A tyrosine stands on one helix of our target, a BolA family transcriptional regulator, with leucine, valine and histidine nearby and a beta strand alongside. What does such a surface ask of a 65-residue minibinder? Every structure and binding effect here is inferred by computation, not observed in an experiment.

The target's sequence is MSTSSATNATTLSDSAPTAKALQQALQVLQPEHMTLINESISHAGYFEGKESHFKLTIVSNDFTGKRLVARHQLVYDLVADLLTSKGGNVHALAIHAYTPDEWQGQSPDSPNCAGQNAS

The binder starts as SNLYYYERKIEGEIYDFIYNDGIKYAQVLNDNQQVELMFDVKDEKEFKKQMRKIVRKIKRRLKRR

The two are predicted to dock like this:
Amino acid sequence: MSTSSATNATTLSDSAPTAKALQQALQVLQPEHMTLINESISHAGYFEGKESHFKLTIVSNDFTGKRLVARHQLVYDLVADLLTSKGGNVHALAIHAYTPDEWQGQSPDSPNCAGQNAS
Amino acid sequence: SNLYYYERKIEGEIYDFIYNDGIKYAQVLNDNQQVELMFDVKDEKEFKKQMRKIVRKIKRRLKRR
């Protein structure tokens, strides 16, 4: 698997309306990178098309200066209407929230950059 | 929604325990900020009970390194 494709989020609008709604709600953060994986198949009560468990990786400058819990709170606030507590489908959301500076250190395969970690 | 957050230093590594009371869901992030465990929990009391068990399990694992 080439890591050069990690910068492009896959649109799932036709068969994955919940994933699409999550991605749209999170665009407020203007993410430089976002990956959203439906992991519902790995959980009890699965049925085809279920969208209850997601793994999110999101890279945004809006996380700069925020500690982990504040980043998680920001994400949860933005997607609140999609959570089961508000009648949506999302029961569980694993959140990996990075600043761009943090992400460049974890993404060694940015093909156009020599790993410029200024600070 | 109300997030409950606990930081634990376990054998020199920092683990973050986050519980979202709105959806009754918890996750544990390791020292590299990767989600290592995820679980349902009925309330904060149960979350704290589970956290203690998980801290002991992680401690045993890290001591074996």

Binder strands 1 and 2 cover the helix bearing that tyrosine, target Y76, while strands 3 and 4 and their connecting loop reach target H91 through Y98. Each round mutates the best binder so far, the parent.

We begin with Y25->R/D40->E. Binder Y25 rests on target A92, and D40 hydrogen-bonds to target H91. If built, would this variant beat the parent? Probably not; it is predicted to fall far short. No reliable pose emerges, so neither mutation can be singled out.

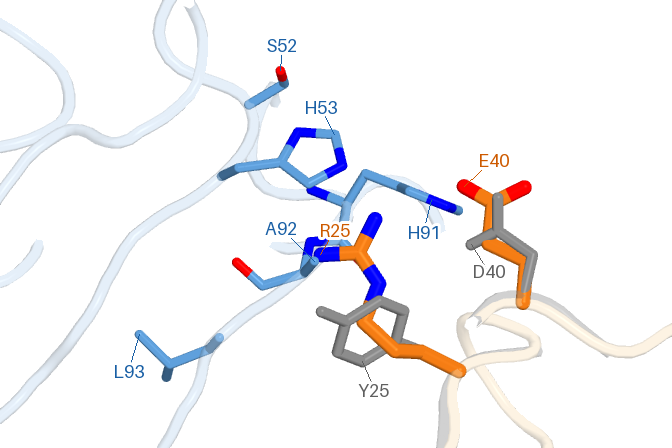
Y25->R/D40->E is laid onto the parent's pose, with old side chains gray, new ones orange, and target residues including H91 and A92 blue. Only one of the repeated predictions is pictured each time, with dashes for its possible hydrogen bonds; the text follows the consensus of the predictions, so the two can differ.

Take Q27->I/V35->E. Binder Q27, on strand 3, hydrogen-bonds to target Y76 and the backbone of L93 and I95; the binder's loop residue V35 touches target A94 and H96. Should we expect better or worse binding? Much worse, by prediction, with no dependable pose. Losing glutamine's hydrogen bonds or charging a nonpolar contact could each be responsible.

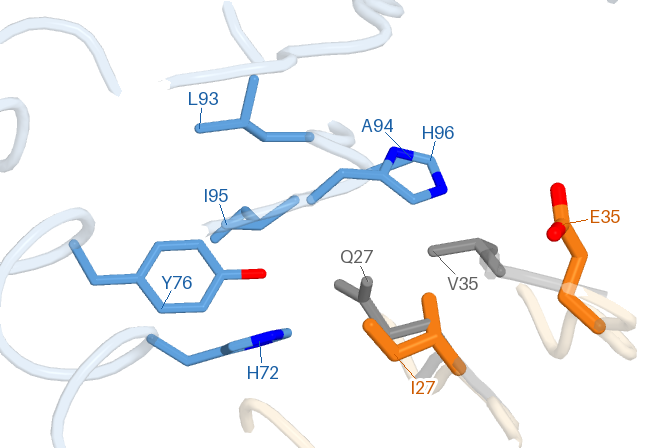
Q27->I/V35->E is overlaid on the parent's pose near target Y76, I95 and H96.

Now D40->Y replaces the strand 4 aspartate bonded to target H91. Suppose someone calls this a better binder: do you agree? The prediction does, and this becomes the parent. Yet the tyrosine holds no steady contact with the target, so the contacts leave the gain unexplained.

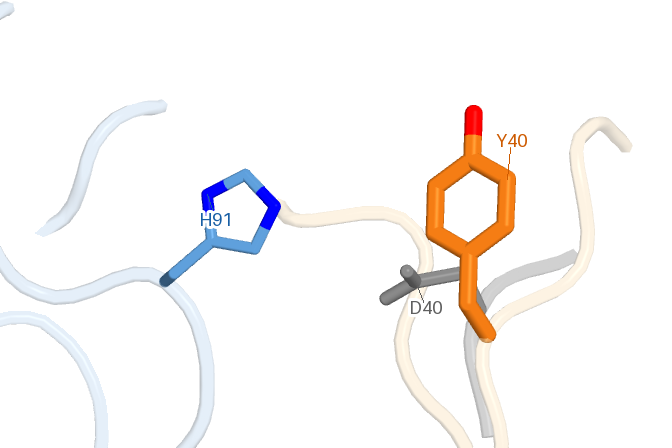
D40->Y appears beside target H91.

In Y25->F/Q34->M, the strand 3 tyrosine on target A92 loses its hydroxyl, and a loop glutamine bonded to target Y98 becomes methionine. Would this outdo the parent? Most likely; predicted binding improves, and both mutations carry forward. F25 touches target A92 and L93, M34 meets target H96 and N112, and binder Y40 now hydrogen-bonds to target H53 and the H91 backbone. A plain ring may suit the nonpolar patch, though this round cannot divide the credit.

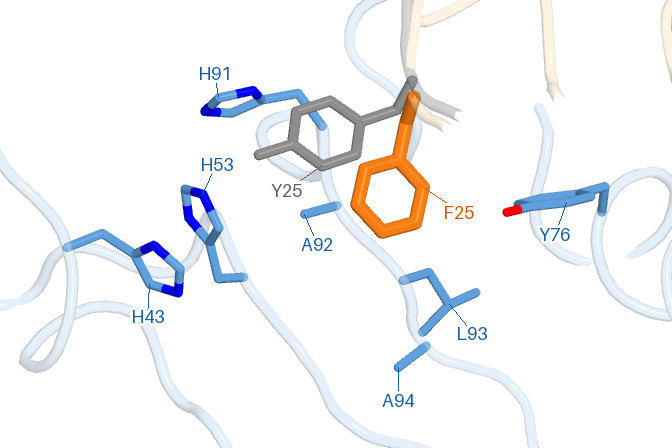
Y25->F is shown among target H91, A92, L93 and A94.

Consider L29->F/M38->E. Binder L29, on strand 3, leans on target L68, while M38, on strand 4, only grazes target E39 and A94. Would we be ordering a stronger or a weaker binder? Weaker, the prediction says. F29 reaches target H72 as well as L68, but the pose moves, and binder Q27 loses its hydrogen bonds to target Y76 and L93.

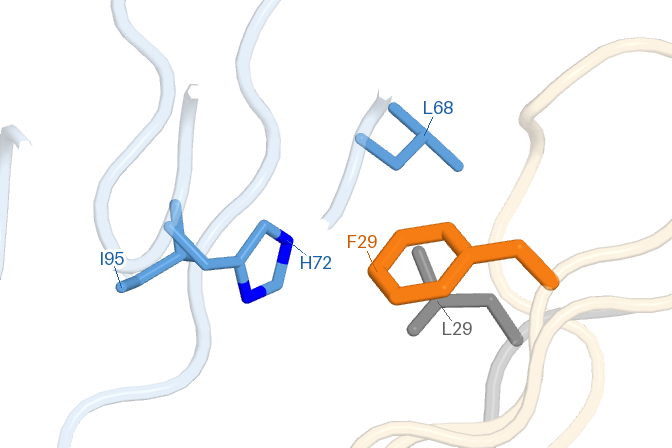
L29->F is shown with target L68, H72 and I95.

Try L29->F alone, again replacing the leucine against target L68. Is it fair to claim an improvement? No; computed binding drops sharply. The ring again adds target H72, while binder Q27 loses that contact and the same two bonds, suggesting that phenylalanine crowds its neighbour. M38->E apparently softened the damage, for unclear reasons.

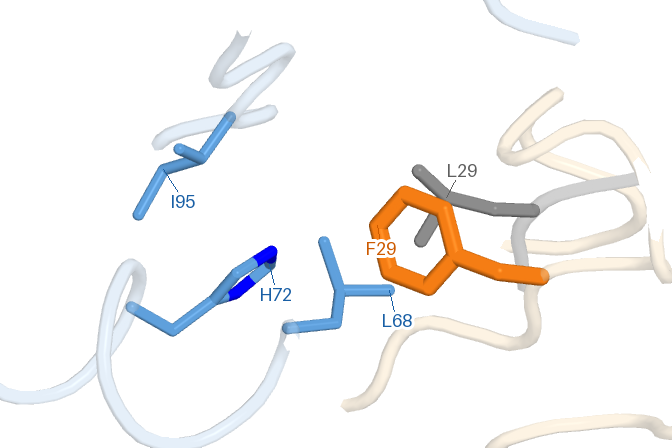
The single mutation L29->F sits beside target L68, H72 and I95.

Y5->L changes a strand 1 residue lying against target V69. Would leucine beat tyrosine? Probably not; the variant is predicted to trail badly. L5 still touches target V69, while binder I23 loses target H91. The broad ring may help seat the binder, but these contacts hardly explain so large a loss.

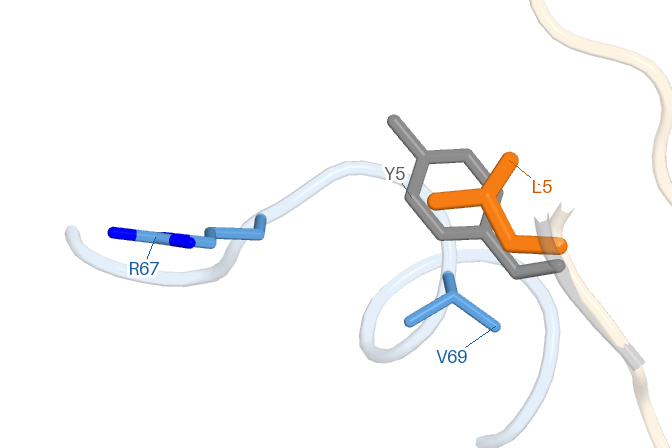
Y5->L appears with target R67 and V69.

N20->K/V35->I alters the strand 2 asparagine on target Y76 and the valine on target A94 and H96. Does predicted binding rise or fall? It falls steeply, and no trustworthy pose remains. Either a long, charged lysine or a bulkier loop residue might fit poorly.

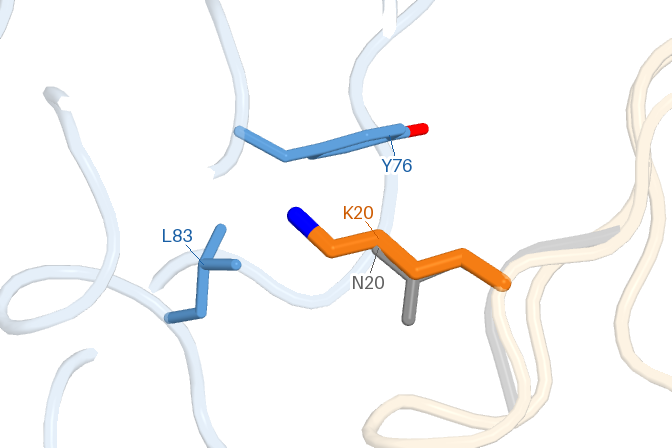
N20->K is placed on the parent's pose near target Y76 and L83.

Q27->T/L29->A shortens the glutamine bonded to target Y76, L93 and I95, and the leucine on target L68. Would you agree that this binds better? The prediction disagrees strongly: it is far worse, with no convincing pose. Threonine probably cannot span glutamine's partners, and alanine offers less nonpolar surface.

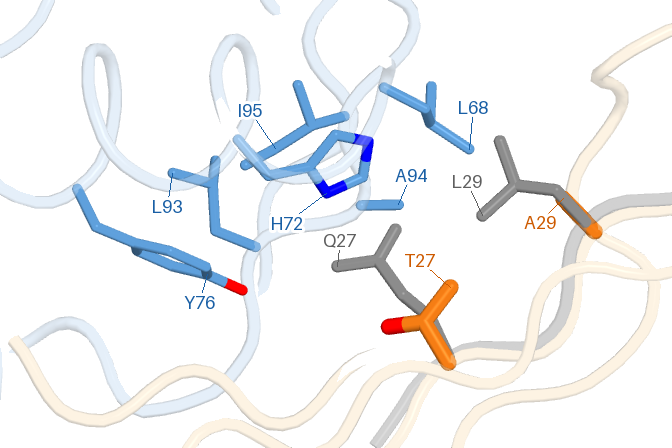
Q27->T/L29->A is overlaid on the parent's pose by target L68, H72 and Y76.

Q27->I alone replaces that same glutamine, which also lies against target H72. If made, would it surpass the parent? Probably not; modelled binding is far poorer, and the pose is uncertain. Isoleucine's side chain cannot hydrogen-bond, so it may cover the target's backbone groups while leaving them unpaired.

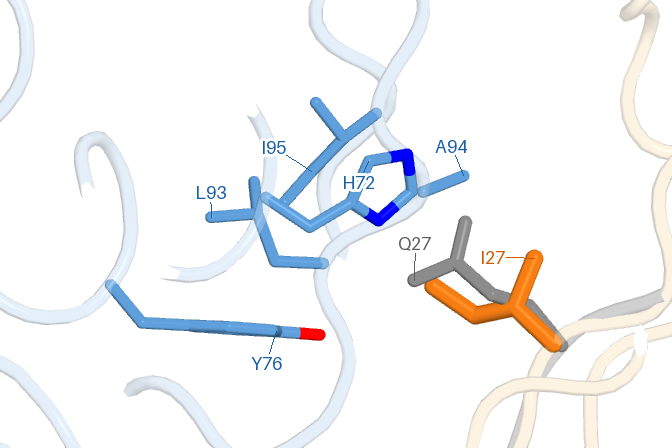
Q27->I is set on the parent's pose beside target Y76, L93 and I95.

In N30->V/Y40->H, the loop asparagine has no lasting target contact, whereas the tyrosine hydrogen-bonds to target H53 and H91. Is this a better or worse candidate to order? Far worse, as computed, with no reliable pose. Histidine may be too short to bridge those partners, or valine may disturb the binder's loop.

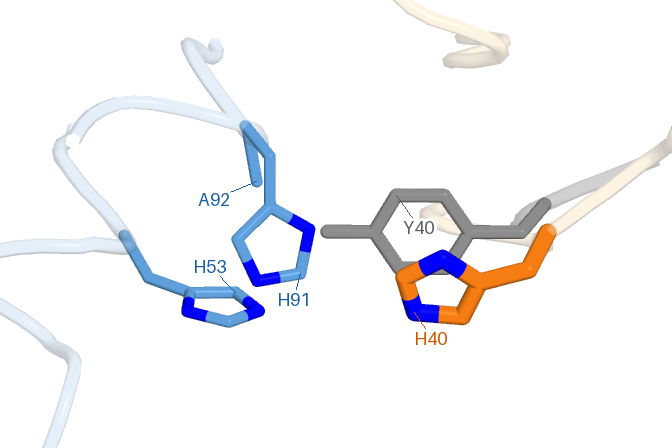
Y40->H is laid onto the parent's pose near target H53 and H91.

F25->V removes the ring resting on target A92 and L93. A better binder, yes or no? No; predicted binding is much weaker. Valine meets target L93, A94 and P111 in a shifted pose. Binder D16 gains a salt bridge to target R67 but leaves L68, and binder L3 leaves target H72 and Y76. The ring seems to help hold the whole sheet in place.

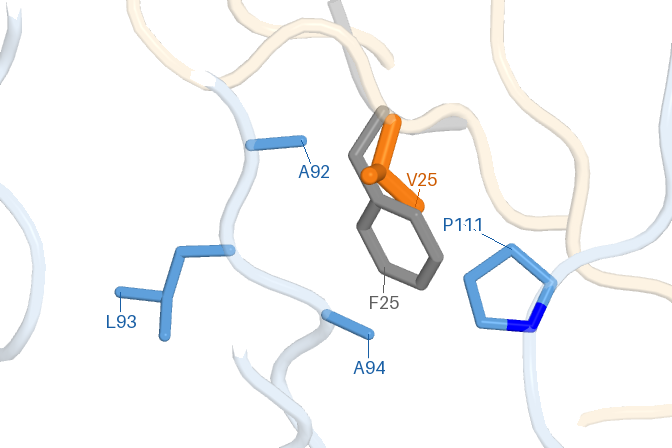
F25->V is shown near target A92, L93 and P111, with the parent laid onto the new pose.

F25->Y restores the hydroxyl to that ring over target A92 and L93. Would it beat the parent? Probably not; it is expected to fall far behind. Tyrosine keeps only target A92, and binder I23 and Q27 lose their packing on target H91 and H72 respectively. The hydroxyl may be costly to bury, and this reversal supports crediting phenylalanine in the earlier paired gain.

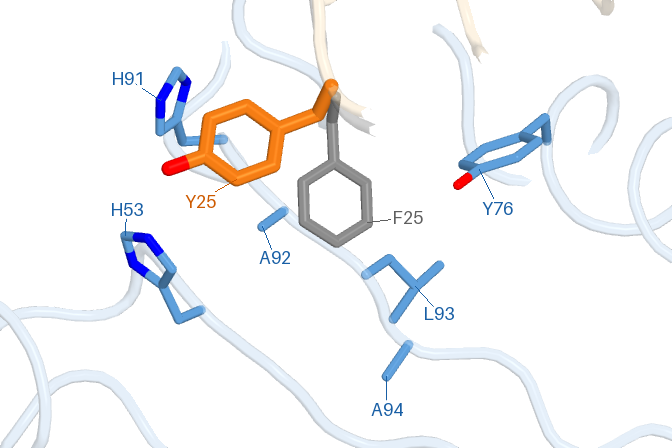
F25->Y appears among target Y76, H91, A92 and L93.

N30->K/M34->K changes two loop residues, one without a steady partner and one against target H96 and N112. Does computed binding improve or decline? It declines. Neither lysine settles on the target, the pose shifts, and binder V35 loses its backbone hydrogen bond to target H96. Lost methionine packing or added charge could loosen the loop.

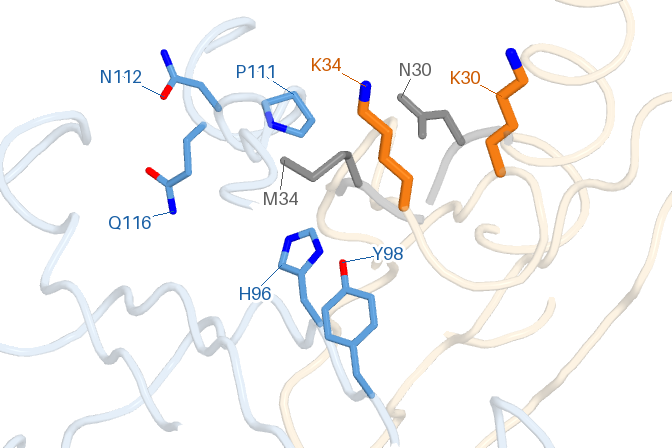
N30->K/M34->K is shown with target H96, Y98 and N112.

Q27->P/L29->E replaces the glutamine linking the target's helix and strand, and the leucine on target L68. Would you accept a claim of tighter binding? The prediction is for far weaker binding, without a credible pose. Proline removes the side-chain hydrogen bonds and may distort the binder's strand, while glutamate brings charge to a greasy contact.

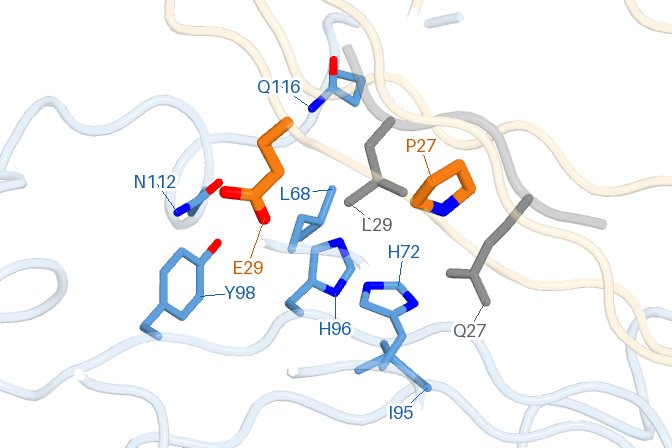
Q27->P/L29->E is overlaid on the parent's pose near target L68, H72 and I95.

F25->K/Q33->K swaps out the ring on target A92 and L93 and a loop glutamine that brushes target H96 and Y98. Could this overtake the parent? It seems not; predicted binding falls heavily, with no settled pose. Lysine plausibly suits the ring's nonpolar patch poorly, though its effect is not isolated.

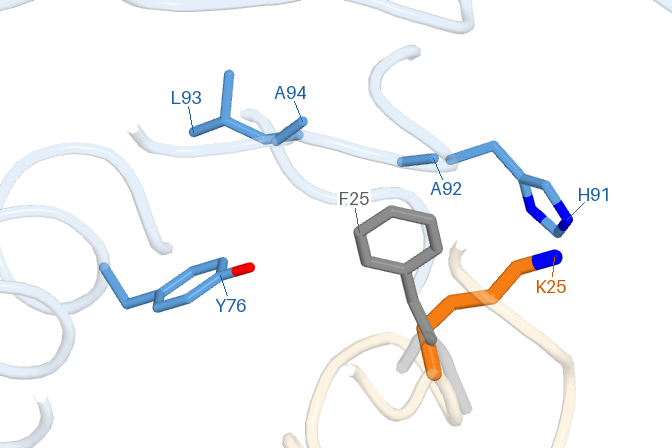
F25->K appears beside target Y76, A92 and L93.

Q27->L/V35->I changes the glutamine bonded to target Y76, L93 and I95, and the valine on target A94 and H96. Would an order bring us something better or worse? Much worse, by prediction, and the binder cannot be placed reliably. Lost hydrogen bonds would fit the other results at position 27, although V35->I may contribute.

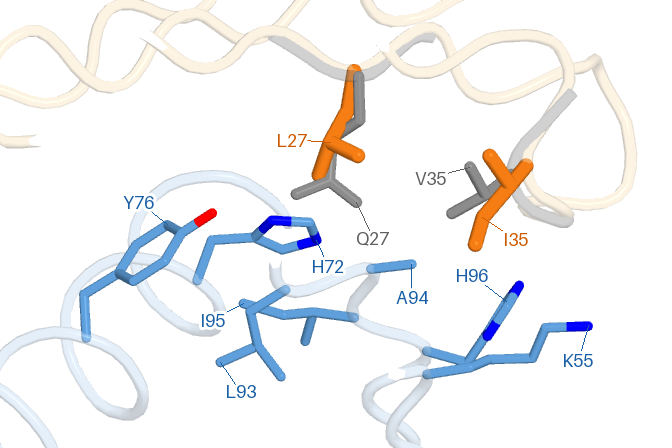
Q27->L/V35->I is set on the parent's pose among target Y76, L93, I95 and H96.

N2->K/L37->Y alters a strand 1 asparagine that skims target Q73 and a strand 4 leucine with no steady target contact. Someone claims it binds better; do you agree? The prediction agrees, and both mutations are kept. K2 has no stable partner and Y37 only brushes target P111, but the pose shifts: binder L29 gains target H72, and binder Q33 meets target Y98 and hydrogen-bonds to E102. The benefit may be indirect, and neither mutation can claim it alone.

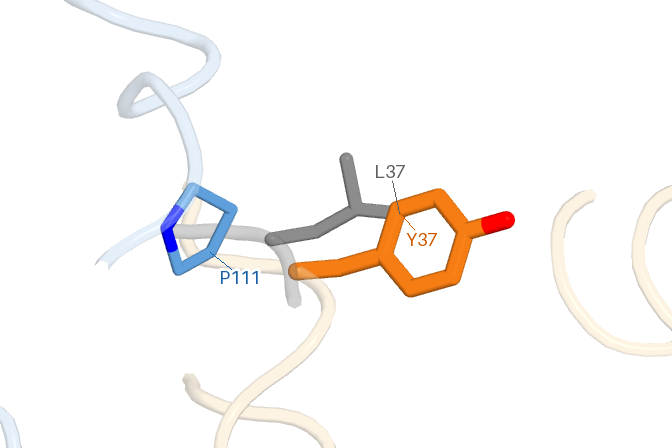
L37->Y is shown near target P111.

That variant is the best overall, carrying N2->K/Y25->F/Q34->M/L37->Y/D40->Y. It is predicted to bind far better than the starting design, with a confidently modelled interface.

Its sequence is SKLYYYERKIEGEIYDFIYNDGIKFAQVLNDNQMVEYMFYVKDEKEFKKQMRKIVRKIKRRLKRR

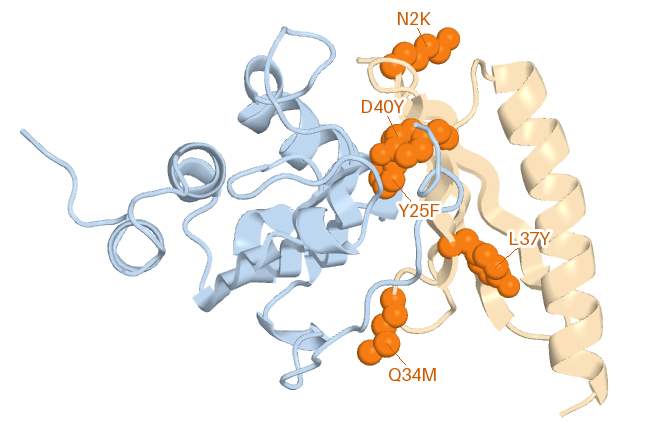
The final complex shows the target in pale blue and the binder in pale orange, with side chains changed from the start as orange spheres.

So what does this target want? At the centre, the predictions favor glutamine at binder position 27, hydrogen-bonding to target Y76 and the backbone of L93 and I95. On either side they favor phenylalanine at 25, over target A92 and L93, and leucine at 29, against target L68 and H72. Tyrosine is preferred to leucine at 5, on target V69, and to aspartate at 40, beside target H53 and H91.

Binder L3 and I18 add nonpolar cover along the target's helix, though neither is tested by mutation. Binder Q33, M34 and V35 meet the target between H96 and P111, and binder positions 38 to 40 lie along its loop from P111 to G115, but side-chain preferences at 33 to 39 are less certain. The predictions argue against replacing the central glutamine, putting a ring at 29, and shrinking or hydroxylating the ring at 25. They also caution against charge on the nonpolar contacts, although that evidence comes only from paired mutations.